# Refining a minibinder against a nucleotide pyrophosphohydrolase

The target is a nucleotide pyrophosphohydrolase from Candidatus Bathyarchaeota archaeon.

Target sequence: MSPCTFNEAKRLVRELVKAKGFPDDESALTQKLLWAFVELGEAADAYKKGESWNIISEELVDAIFYILDFIGLVEKTQGIEIDVDKIFLEKWKKNMERPKQYGQRRDIKRQNPSENSIEL

Starting binder sequence: NMDEEEFLDRYIAFSKKVGKKRDELYEELGELNAEADANGSEEVERQIAELIAEMNAYADKTMKELLALFDKFARDMAAAQ

This is the structural model for those sequences.
């Protein structure tokens, strides 16, 4: 089986939603976004508990499912096309063009308090 | 004031509560969908429509609660400066 692009993954998620009879009209947009936040919370819980990396990654993939579901539902309800792969590549290029950032805290004076570095 | 650790704890607790409710609603939806596939009655289809409306209403209300948590955290972080 060949690798899945983001656009292909979106299509597969939309097929699942239709096949299972999950909510699929414009009023369901909020719940798709909410479910993504829920799965990120589940991933955070798994990480804090020391669960395996596979379990943590599965929760993160669940969040990705809902994110792609949301994008596909926007396409359906607004009659537009959203090329996720193109958006990803454009964002990647912009980020690669940014200057290298240093993660050190105070040998390099913090210039904006809201930009405090967090070490994990 | 809520710090990052308290925010994360509240967010995790929220996620578990909402996820449990979501799972219950989806289980009920799955049962109704199976009944609709077997019988296809107008009553079962009405029950499905009502359940989907309940899910939408729950999500709308619950998203407001989550956004309020985000807003409180942002305000508390700003106040702590």
């Amino acid at each position: 089986m060949s690798p899945c692009t983001f656009n292909e993954a979106k299509r597969l998620v939309r097929e699942l939603v239709k096949a299972k009879g999950f909510p699929d009209d414009e009023s369901a947009l909020t719940q798709k976004l909410l479910w993504a936040f829920v799965e990120l919370g589940e991933a955070a819980d798994a990480y804090k508990k020391g669960e395996s990396w596979n379990i943590i990654s599965e929760e993160l993939v669940d969040a990705i499912f809902y994110i792609l579901d949301f994008i596909g539902l926007v396409e359906k309800t607004q009659g537009i096309e959203i090329d996720v792969d193109k958006i990803f590549l454009e964002k990647w290029k912009k980020n690669m063009e940014r200057p290298k950032q240093y993660g050190q805290r105070r040998d390099i004076k913090r210039q904006n308090p809201s930009e405090n570095s967090i070490e994990l | 004031n809520m710090d990052e650790e308290e925010f994360l704890d509240r967010y995790i607790a929220f996620s578990k509560k909402v996820g449990k409710k979501r799972d219950e609603l989806y289980e009920e939806l799955g049962e109704l969908n199976a009944e609709a596939d077997a019988n296809g009655s107008e009553e079962v289809e009405r029950q499905i429509a009502e359940l989907i409306a309940e899910m939408n209403a729950y999500a709308d209300k619950t998203m407001k609660e989550l956004l309020a948590l985000f807003d409180k955290f942002a305000r508390d972080m700003a106040a702590a400066q």

All structures and binding changes here are predictions from a computational model, not measurements.

## Round 1: L8F/G19R/L66I

In the binder's first helix, Leu8 grazes target Ala44 and Gly19 grazes target Val38. In its second helix, Leu66 rests against target Phe37. Predicted binding, given L8F/G19R/L66I, drops sharply, and the starting design remains the incumbent.

The variant cannot be placed reliably on the target. Arginine may be too large for the space beside Gly19, but any of the three mutations could be responsible.

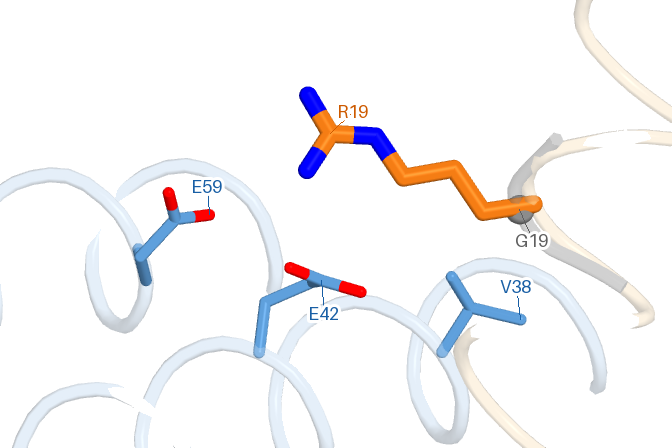
G19R near target Val38, Glu42 and Glu59, with the old side chain in gray, the new one in orange and target residues in blue. Here and below, any dashes link polar atoms that lie close in one sampled model; the discussion ignores those that don't recur across predictions.

## Round 2: T62K

Binder Thr62, in the second helix, lies against target Leu34. Variant T62K shows a predicted gain in affinity and becomes the incumbent.

Lys62 only brushes Leu34. Elsewhere, binder Tyr26 gains packing against target Trp35, while binder Asp60 loses its hydrogen bond to target Thr30. These contacts do not clearly explain the gain. One possibility is that lysine suits a helix better than the β-branched threonine does.

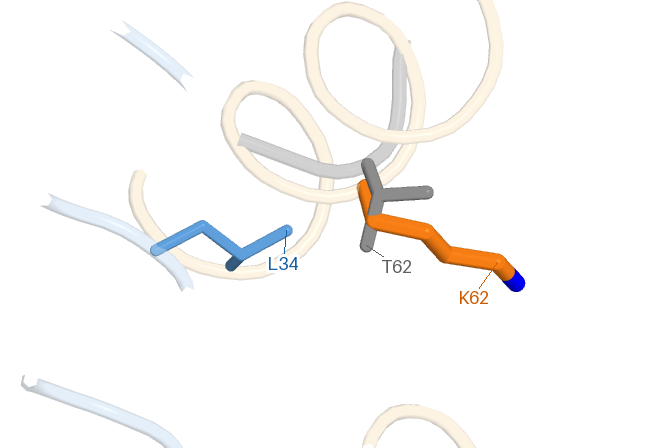
T62K beside target Leu34.

## Round 3: D60H

Binder Asp60, also in the second helix, now makes only glancing contact with target Thr30. After D60H, the binder is predicted to bind more loosely, so aspartate stays.

His60 both hydrogen-bonds to Thr30 and packs against it, so the contacts do not account for the loss. The bulky ring or the missing negative charge may cost more than the new interactions return.

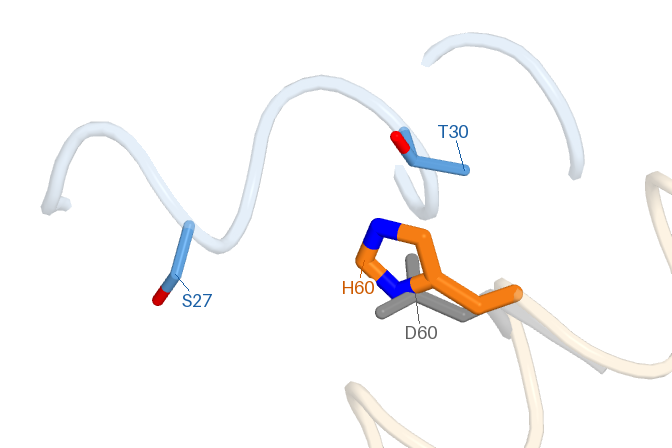
D60H with target Ser27 and Thr30.

## Round 4: R22E/L29F

In the first helix, binder Arg22 lies against target Trp35 and forms a salt bridge with target Glu39, while binder Leu29 contacts target Phe22 in a loop. With R22E/L29F applied, modelled binding is greatly reduced, and both mutations are discarded.

No dependable arrangement of the complex emerges. Glutamate at binder position 22 would plausibly repel Glu39, although the larger ring at position 29 could also interfere.

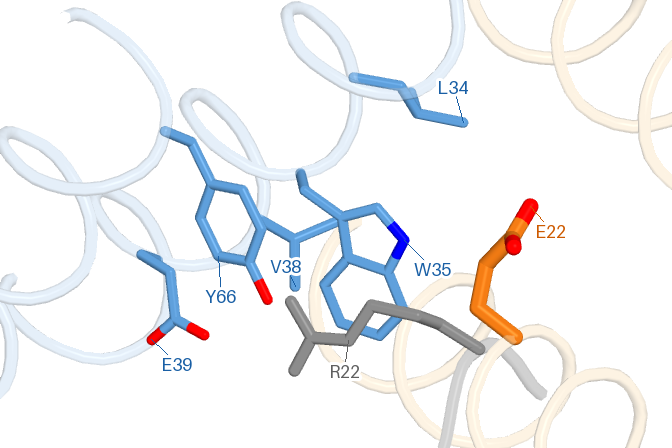
R22E among target Trp35, Val38, Glu39 and Tyr66.

## Round 5: D60E

This mutation lengthens binder Asp60, which skims target Thr30, by one methylene group. Should the binder carry D60E, its affinity is expected to hold about steady. The incumbent keeps Asp60.

Glu60 reaches Thr30 for a hydrogen bond and packing, while binder Tyr11 loses its packing against target Phe37. Histidine makes the same kinds of contact with Thr30 and fares worse, which suggests that charge or shape matters more here than the hydrogen bond.

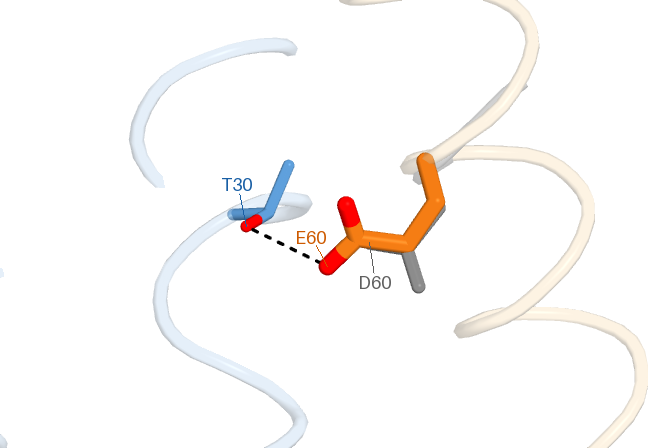
D60E next to target Thr30.

## Round 6: R22A

Binder Arg22, the partner of target Trp35 and Glu39, is cut back to a methyl side chain. Introducing R22A decreases the predicted affinity, and the incumbent stands.

Ala22 still touches Trp35, but the salt bridge is gone, and binder Tyr11 again loses its packing against target Phe37. Since round 5 tolerates that second change, the missing charge pair is the likelier cause.

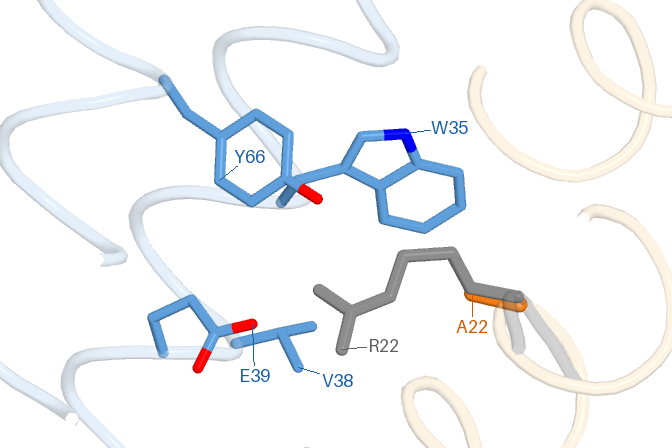
R22A with target Trp35, Val38, Glu39 and Tyr66.

## Round 7: R22K/L25F/Y26F

All three sites lie in the binder's first helix. Arg22 meets target Trp35 and Glu39, and Leu25 has no lasting contact with the target. Tyr26 sits against target Phe22 and Trp35 and hydrogen-bonds to target Gln31 and Trp35. Computed binding, given R22K/L25F/Y26F, rises, and all three mutations join T62K in the incumbent.

Lys22 preserves the packing and salt bridge and adds a hydrogen bond to target Tyr66. Phe25 makes no consistent contact. Phe26 keeps both aromatic neighbours but, lacking a hydroxyl, gives up the hydrogen bonds. Lysine may fit this acidic and aromatic site better, though this round cannot assign the credit.

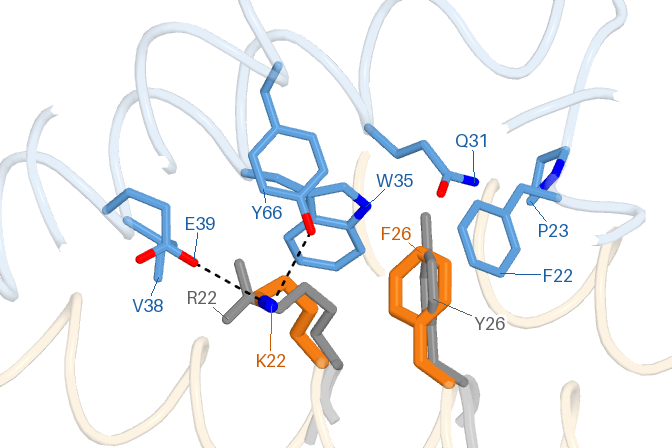
Y26F and R22K with target Phe22, Gln31, Trp35, Glu39 and Tyr66.

## Round 8: L29T

Binder Leu29 presses against the target loop at Phe22. Variant L29T shows a large loss in predicted affinity and is set aside.

Thr29 no longer holds contact with the target, and binder Asn33, a turn farther along, loses its hydrogen bond to the backbone of target Lys20. Threonine is probably too short and polar to cover the phenyl ring, loosening this part of the helix from the loop.

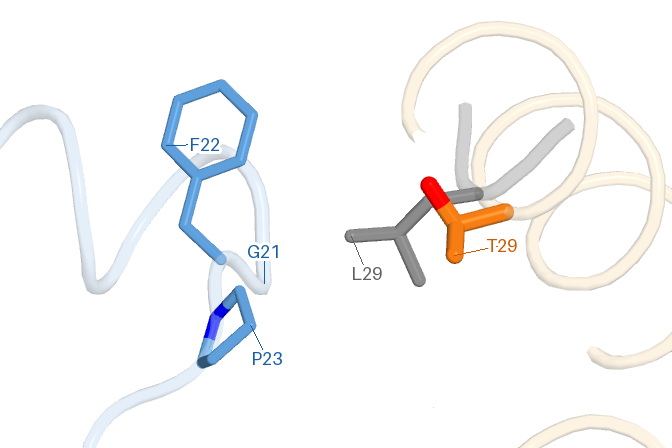
L29T beside target Gly21, Phe22 and Pro23.

## Round 9: I12Y

Early in the first helix, binder Ile12 packs against target Ala44 and Asp45. After I12Y, the binder is expected to bind more loosely, so isoleucine remains.

Tyr12 retains those neighbours and also reaches target Lys48, and binder Tyr11 gains a hydrogen bond to the backbone of target Gly41. The added contacts leave the loss unexplained. A compact aliphatic side chain may simply fit between these helices better than a long aromatic one.

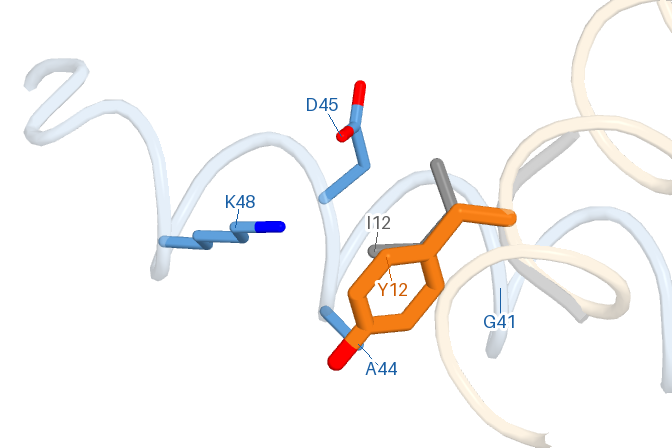
I12Y with target Gly41, Ala44, Asp45 and Lys48.

## Round 10: Y11N/K16R/L66F

Binder Tyr11 covers target Gly41 and hydrogen-bonds to the backbone of target Phe37. Binder Lys16 packs and forms a salt bridge with target Asp45, close to the like charge of target Lys49. Binder Leu66 contacts Phe37. With Y11N/K16R/L66F applied, predicted binding is strongly reduced, and none of the mutations is kept.

Asn11 loses steady contact with the target. Arg16 keeps both charge interactions but not the packing. Phe66 still meets target Phe37, whereas binder Phe70 no longer does. Poorer coverage around Phe37 and Gly41 is a reasonable explanation, though the individual effects cannot be separated.

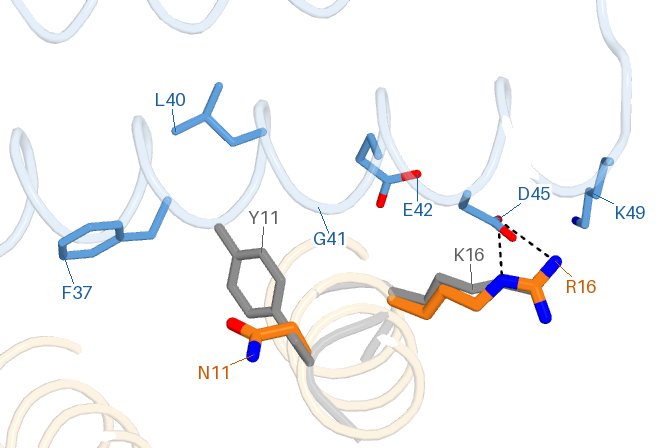
K16R and Y11N with target Phe37, Gly41, Asp45 and Lys49.

## Round 11: Y11F/I12V/L29P

Along the first helix, binder Tyr11 engages target Phe37 and Gly41, binder Ile12 meets target Ala44 and Asp45, and binder Leu29 meets target Phe22. Should the binder carry Y11F/I12V/L29P, its affinity is predicted to fall steeply. The incumbent is unchanged.

The model finds no convincing placement for this variant. Proline is a natural suspect, because it lacks the backbone NH that a helix needs and replaces a leucine already seen to be sensitive. Losing the hydroxyl of Tyr11 or shortening Ile12 may contribute too.

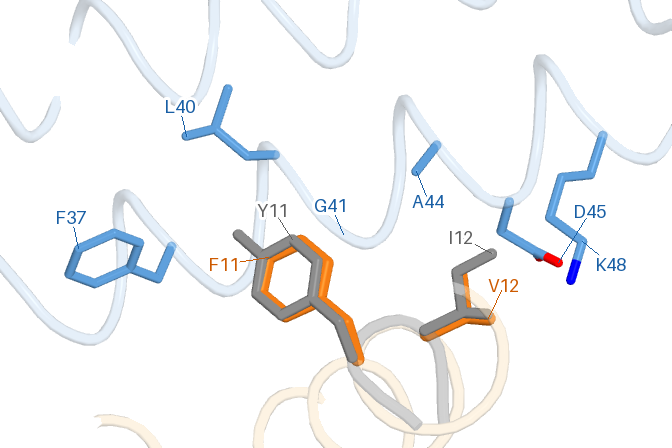
I12V and Y11F near target Phe37, Gly41, Ala44 and Asp45.

## Round 12: F26Y

Binder Phe26 lies against target Phe22 and Trp35, and this mutation restores its original hydroxyl. Introducing F26Y leaves the computed affinity essentially unchanged, so Phe26 carries forward.

Tyr26 keeps the packing and recovers its hydrogen bonds to target Gln31 and Trp35. Such bonds may only repay the cost of removing water from the polar groups. The reversal also suggests that the gain in round 7 comes from R22K, L25F or both.

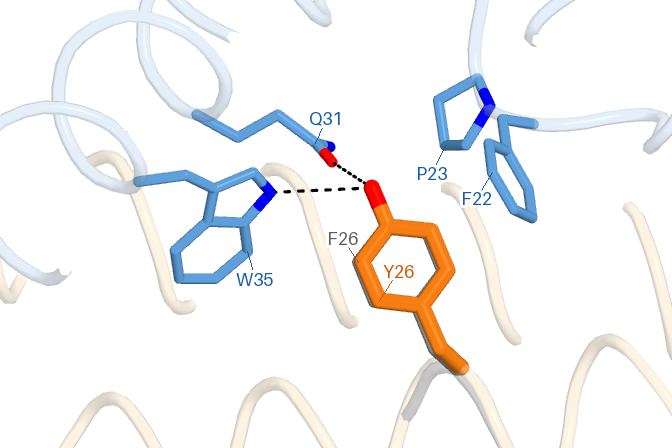
F26Y with target Phe22, Gln31 and Trp35, the old binder overlaid on the new pose.

## Round 13: G30A/N33H

Late in the first helix, binder Gly30 has no persistent target contact, and binder Asn33 hydrogen-bonds to the backbone of target Lys20. Predicted binding, given G30A/N33H, rises, and the incumbent takes both mutations.

His33 bonds instead to the backbone of target Gly21 and packs against that residue. Ala30 still makes no regular contact, and binder Asn56 loses a hydrogen bond to target Ser27. Histidine may fit the loop better, and alanine may steady the helix compared with flexible glycine. Either or both could underlie the gain.

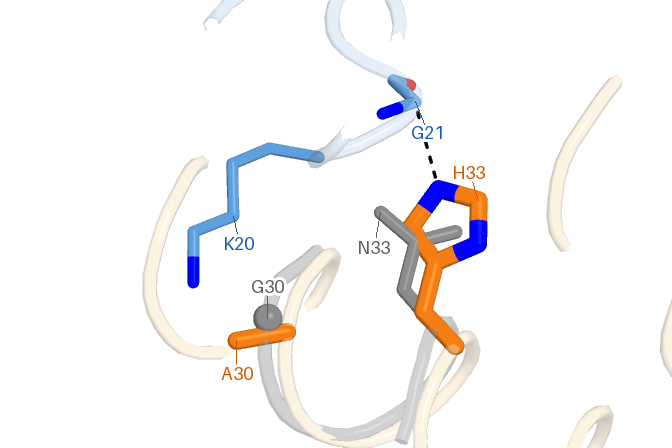
N33H and G30A near target Lys20 and Gly21.

## Round 14: H33N/N56Q/D60S

Binder His33 engages target Gly21. In the second helix, binder Asn56 rests on target Ser27 and hydrogen-bonds to target Gln31, while binder Asp60 is once more hydrogen-bonded to target Thr30. Variant H33N/N56Q/D60S shows a large loss in modelled affinity and is dropped.

Asn33 returns to the backbone of target Lys20. Gln56 stays against Ser27 and bonds to it in place of Gln31, and Ser60 hardly reaches Thr30. The loss may reflect weaker contact with both the target's loop and the adjoining helix, but no single mutation can be blamed.

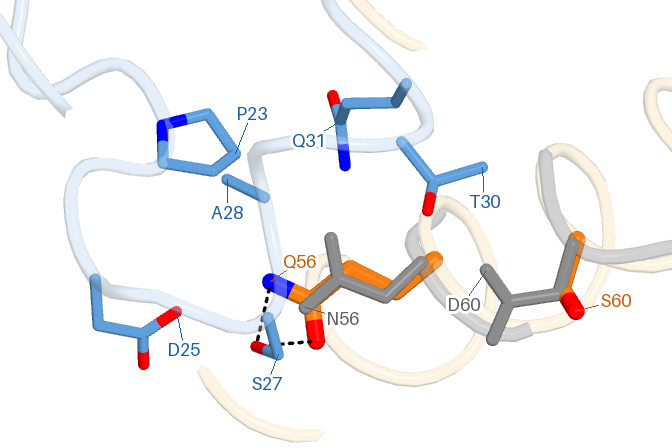
N56Q and D60S with target Ser27, Thr30 and Gln31.

## Round 15: D60E

D60E recurs in the current incumbent, where binder Asp60 already hydrogen-bonds to target Thr30. After this mutation, the binder is predicted to bind much as before, and Asp60 is retained.

Glu60 keeps the bond and adds packing against Thr30. Together with round 5, this suggests that either acidic side chain serves here.

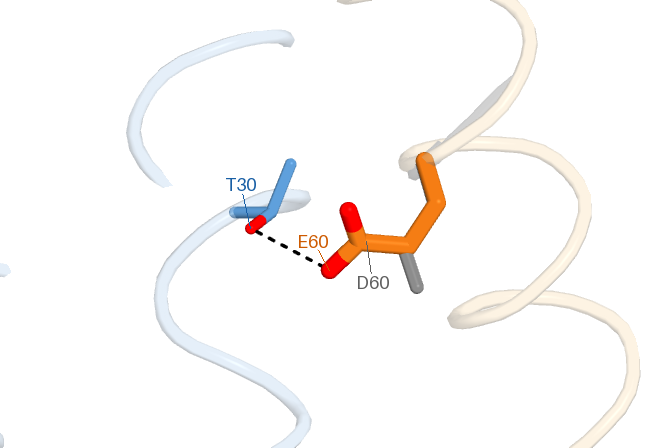
D60E beside target Thr30, the old binder overlaid on the new pose.

## Round 16: A59V

Binder Ala59, in the second helix, sits against target Thr30 and Gln31. With A59V applied, computed binding is greatly reduced, so alanine stays.

Val59 touches the same residues as well as target Leu34 and Trp35, but the first helix suffers. Binder Lys22 loses its salt bridge to target Glu39, binder Leu29 leaves target Phe22, and binder His33 loses its bond to target Gly21. Valine probably acts as a wedge, with two extra methyl groups in a tight space disturbing contacts some distance away.

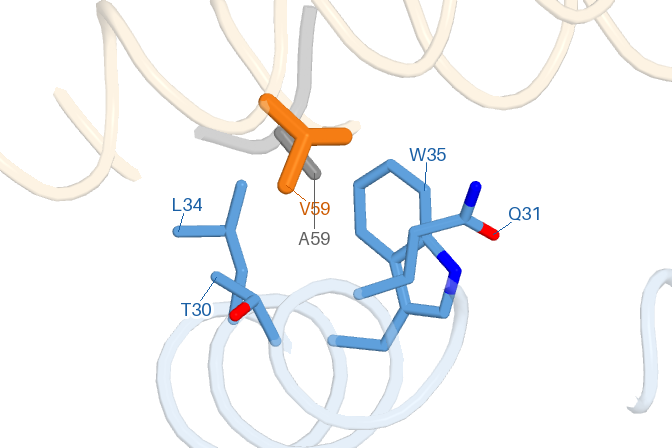
A59V among target Thr30, Gln31, Leu34 and Trp35.

## Round 17: S15D/I52R

Binder Ser15, in the first helix, nestles against target Val38 and Gly41. Binder Ile52, in the second, lies on target Pro23. Should the binder carry S15D/I52R, its affinity is expected to fall sharply. Neither mutation is adopted.

The binder shifts on the target. Asp15 keeps serine's neighbours but also presses against target Glu42, bringing negative charges together. Arg52 trades the Pro23 packing for a hydrogen bond to the backbone of target Gly21. Both repulsion and lost hydrophobic contact are plausible causes.

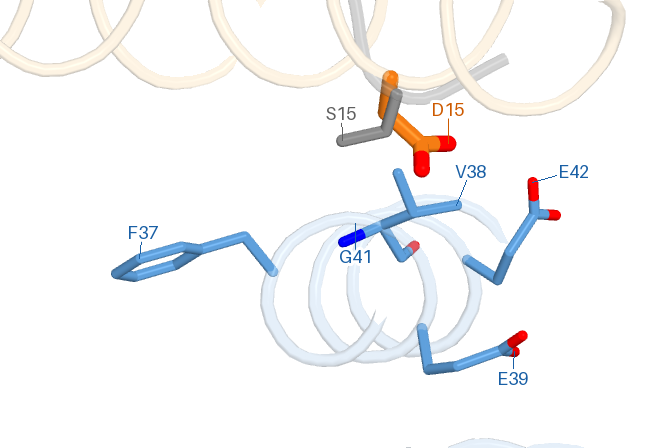
S15D with target Val38, Gly41 and Glu42.

## Round 18: D9G

Near the start of the first helix, binder Asp9 forms a salt bridge with target Lys48. Introducing D9G leaves the predicted affinity about the same, and the incumbent keeps Asp9.

Gly9 has no sustained contact with the target. The salt bridge therefore seems to contribute little, perhaps because water screens charges at the edge of an interface.

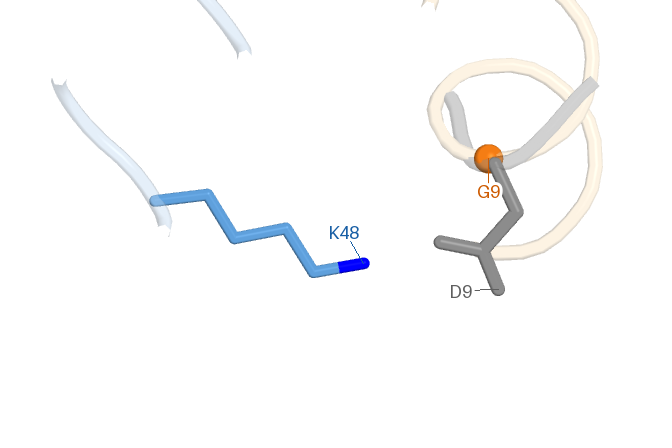
D9G beside target Lys48.

## The final design

The best design is the incumbent from round 13, carrying R22K/L25F/Y26F/G30A/N33H/T62K. Its predicted binding is far better than that of the starting design, and its interface is modelled with confidence.

Final binder sequence: NMDEEEFLDRYIAFSKKVGKKKDEFFEELAELHAEADANGSEEVERQIAELIAEMNAYADKKMKELLALFDKFARDMAAAQ

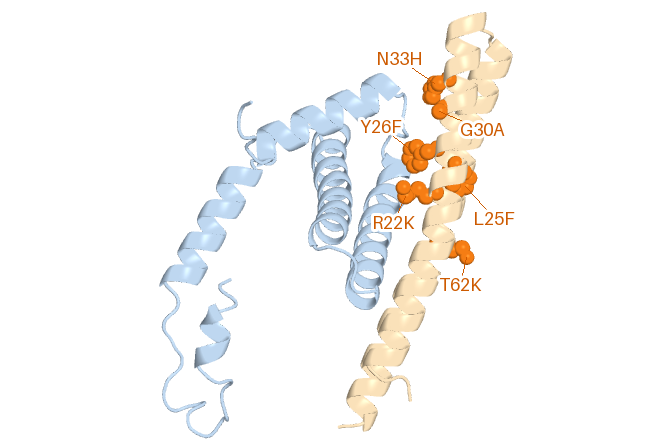
The final complex, with the target in pale blue, the binder in pale orange and side chains that differ from the start as orange spheres.

## What this target wants from a binder

The predictions favor hydrophobic coverage of both the target's loop and its adjoining helix. At the loop, binder Leu29 covers target Phe22, and binder Ile52 and Met55 cover target Pro23. Binder position 26 meets target Phe22 and Trp35 about equally well as phenylalanine or tyrosine. Along the helix, binder Phe14, Val18 and Met63 meet target Leu34, while binder Tyr11, Met63, Leu66 and Phe70 surround target Phe37, although none of these is tested alone.

Close-fitting sites favor modest side chains: alanine at binder position 59, isoleucine over tyrosine at 12, and probably a small neutral residue at 15. A positive charge is favored at binder position 22, opposite target Glu39. Either acid works at 60, and the salt bridge from 9 appears dispensable. Lysine is preferred to threonine at 62, and Ala30 with His33 is favored as a pair.

The predictions argue against adding bulk at binder position 59, placing a short polar residue at 29, removing the positive charge at 22, or using histidine at 60. Less directly, they warn against proline at 29, an acid at 15 and arginine at 52. Extra contacts alone do not ensure better predicted binding, so favor side chains that fit the available space and preserve the packing around them.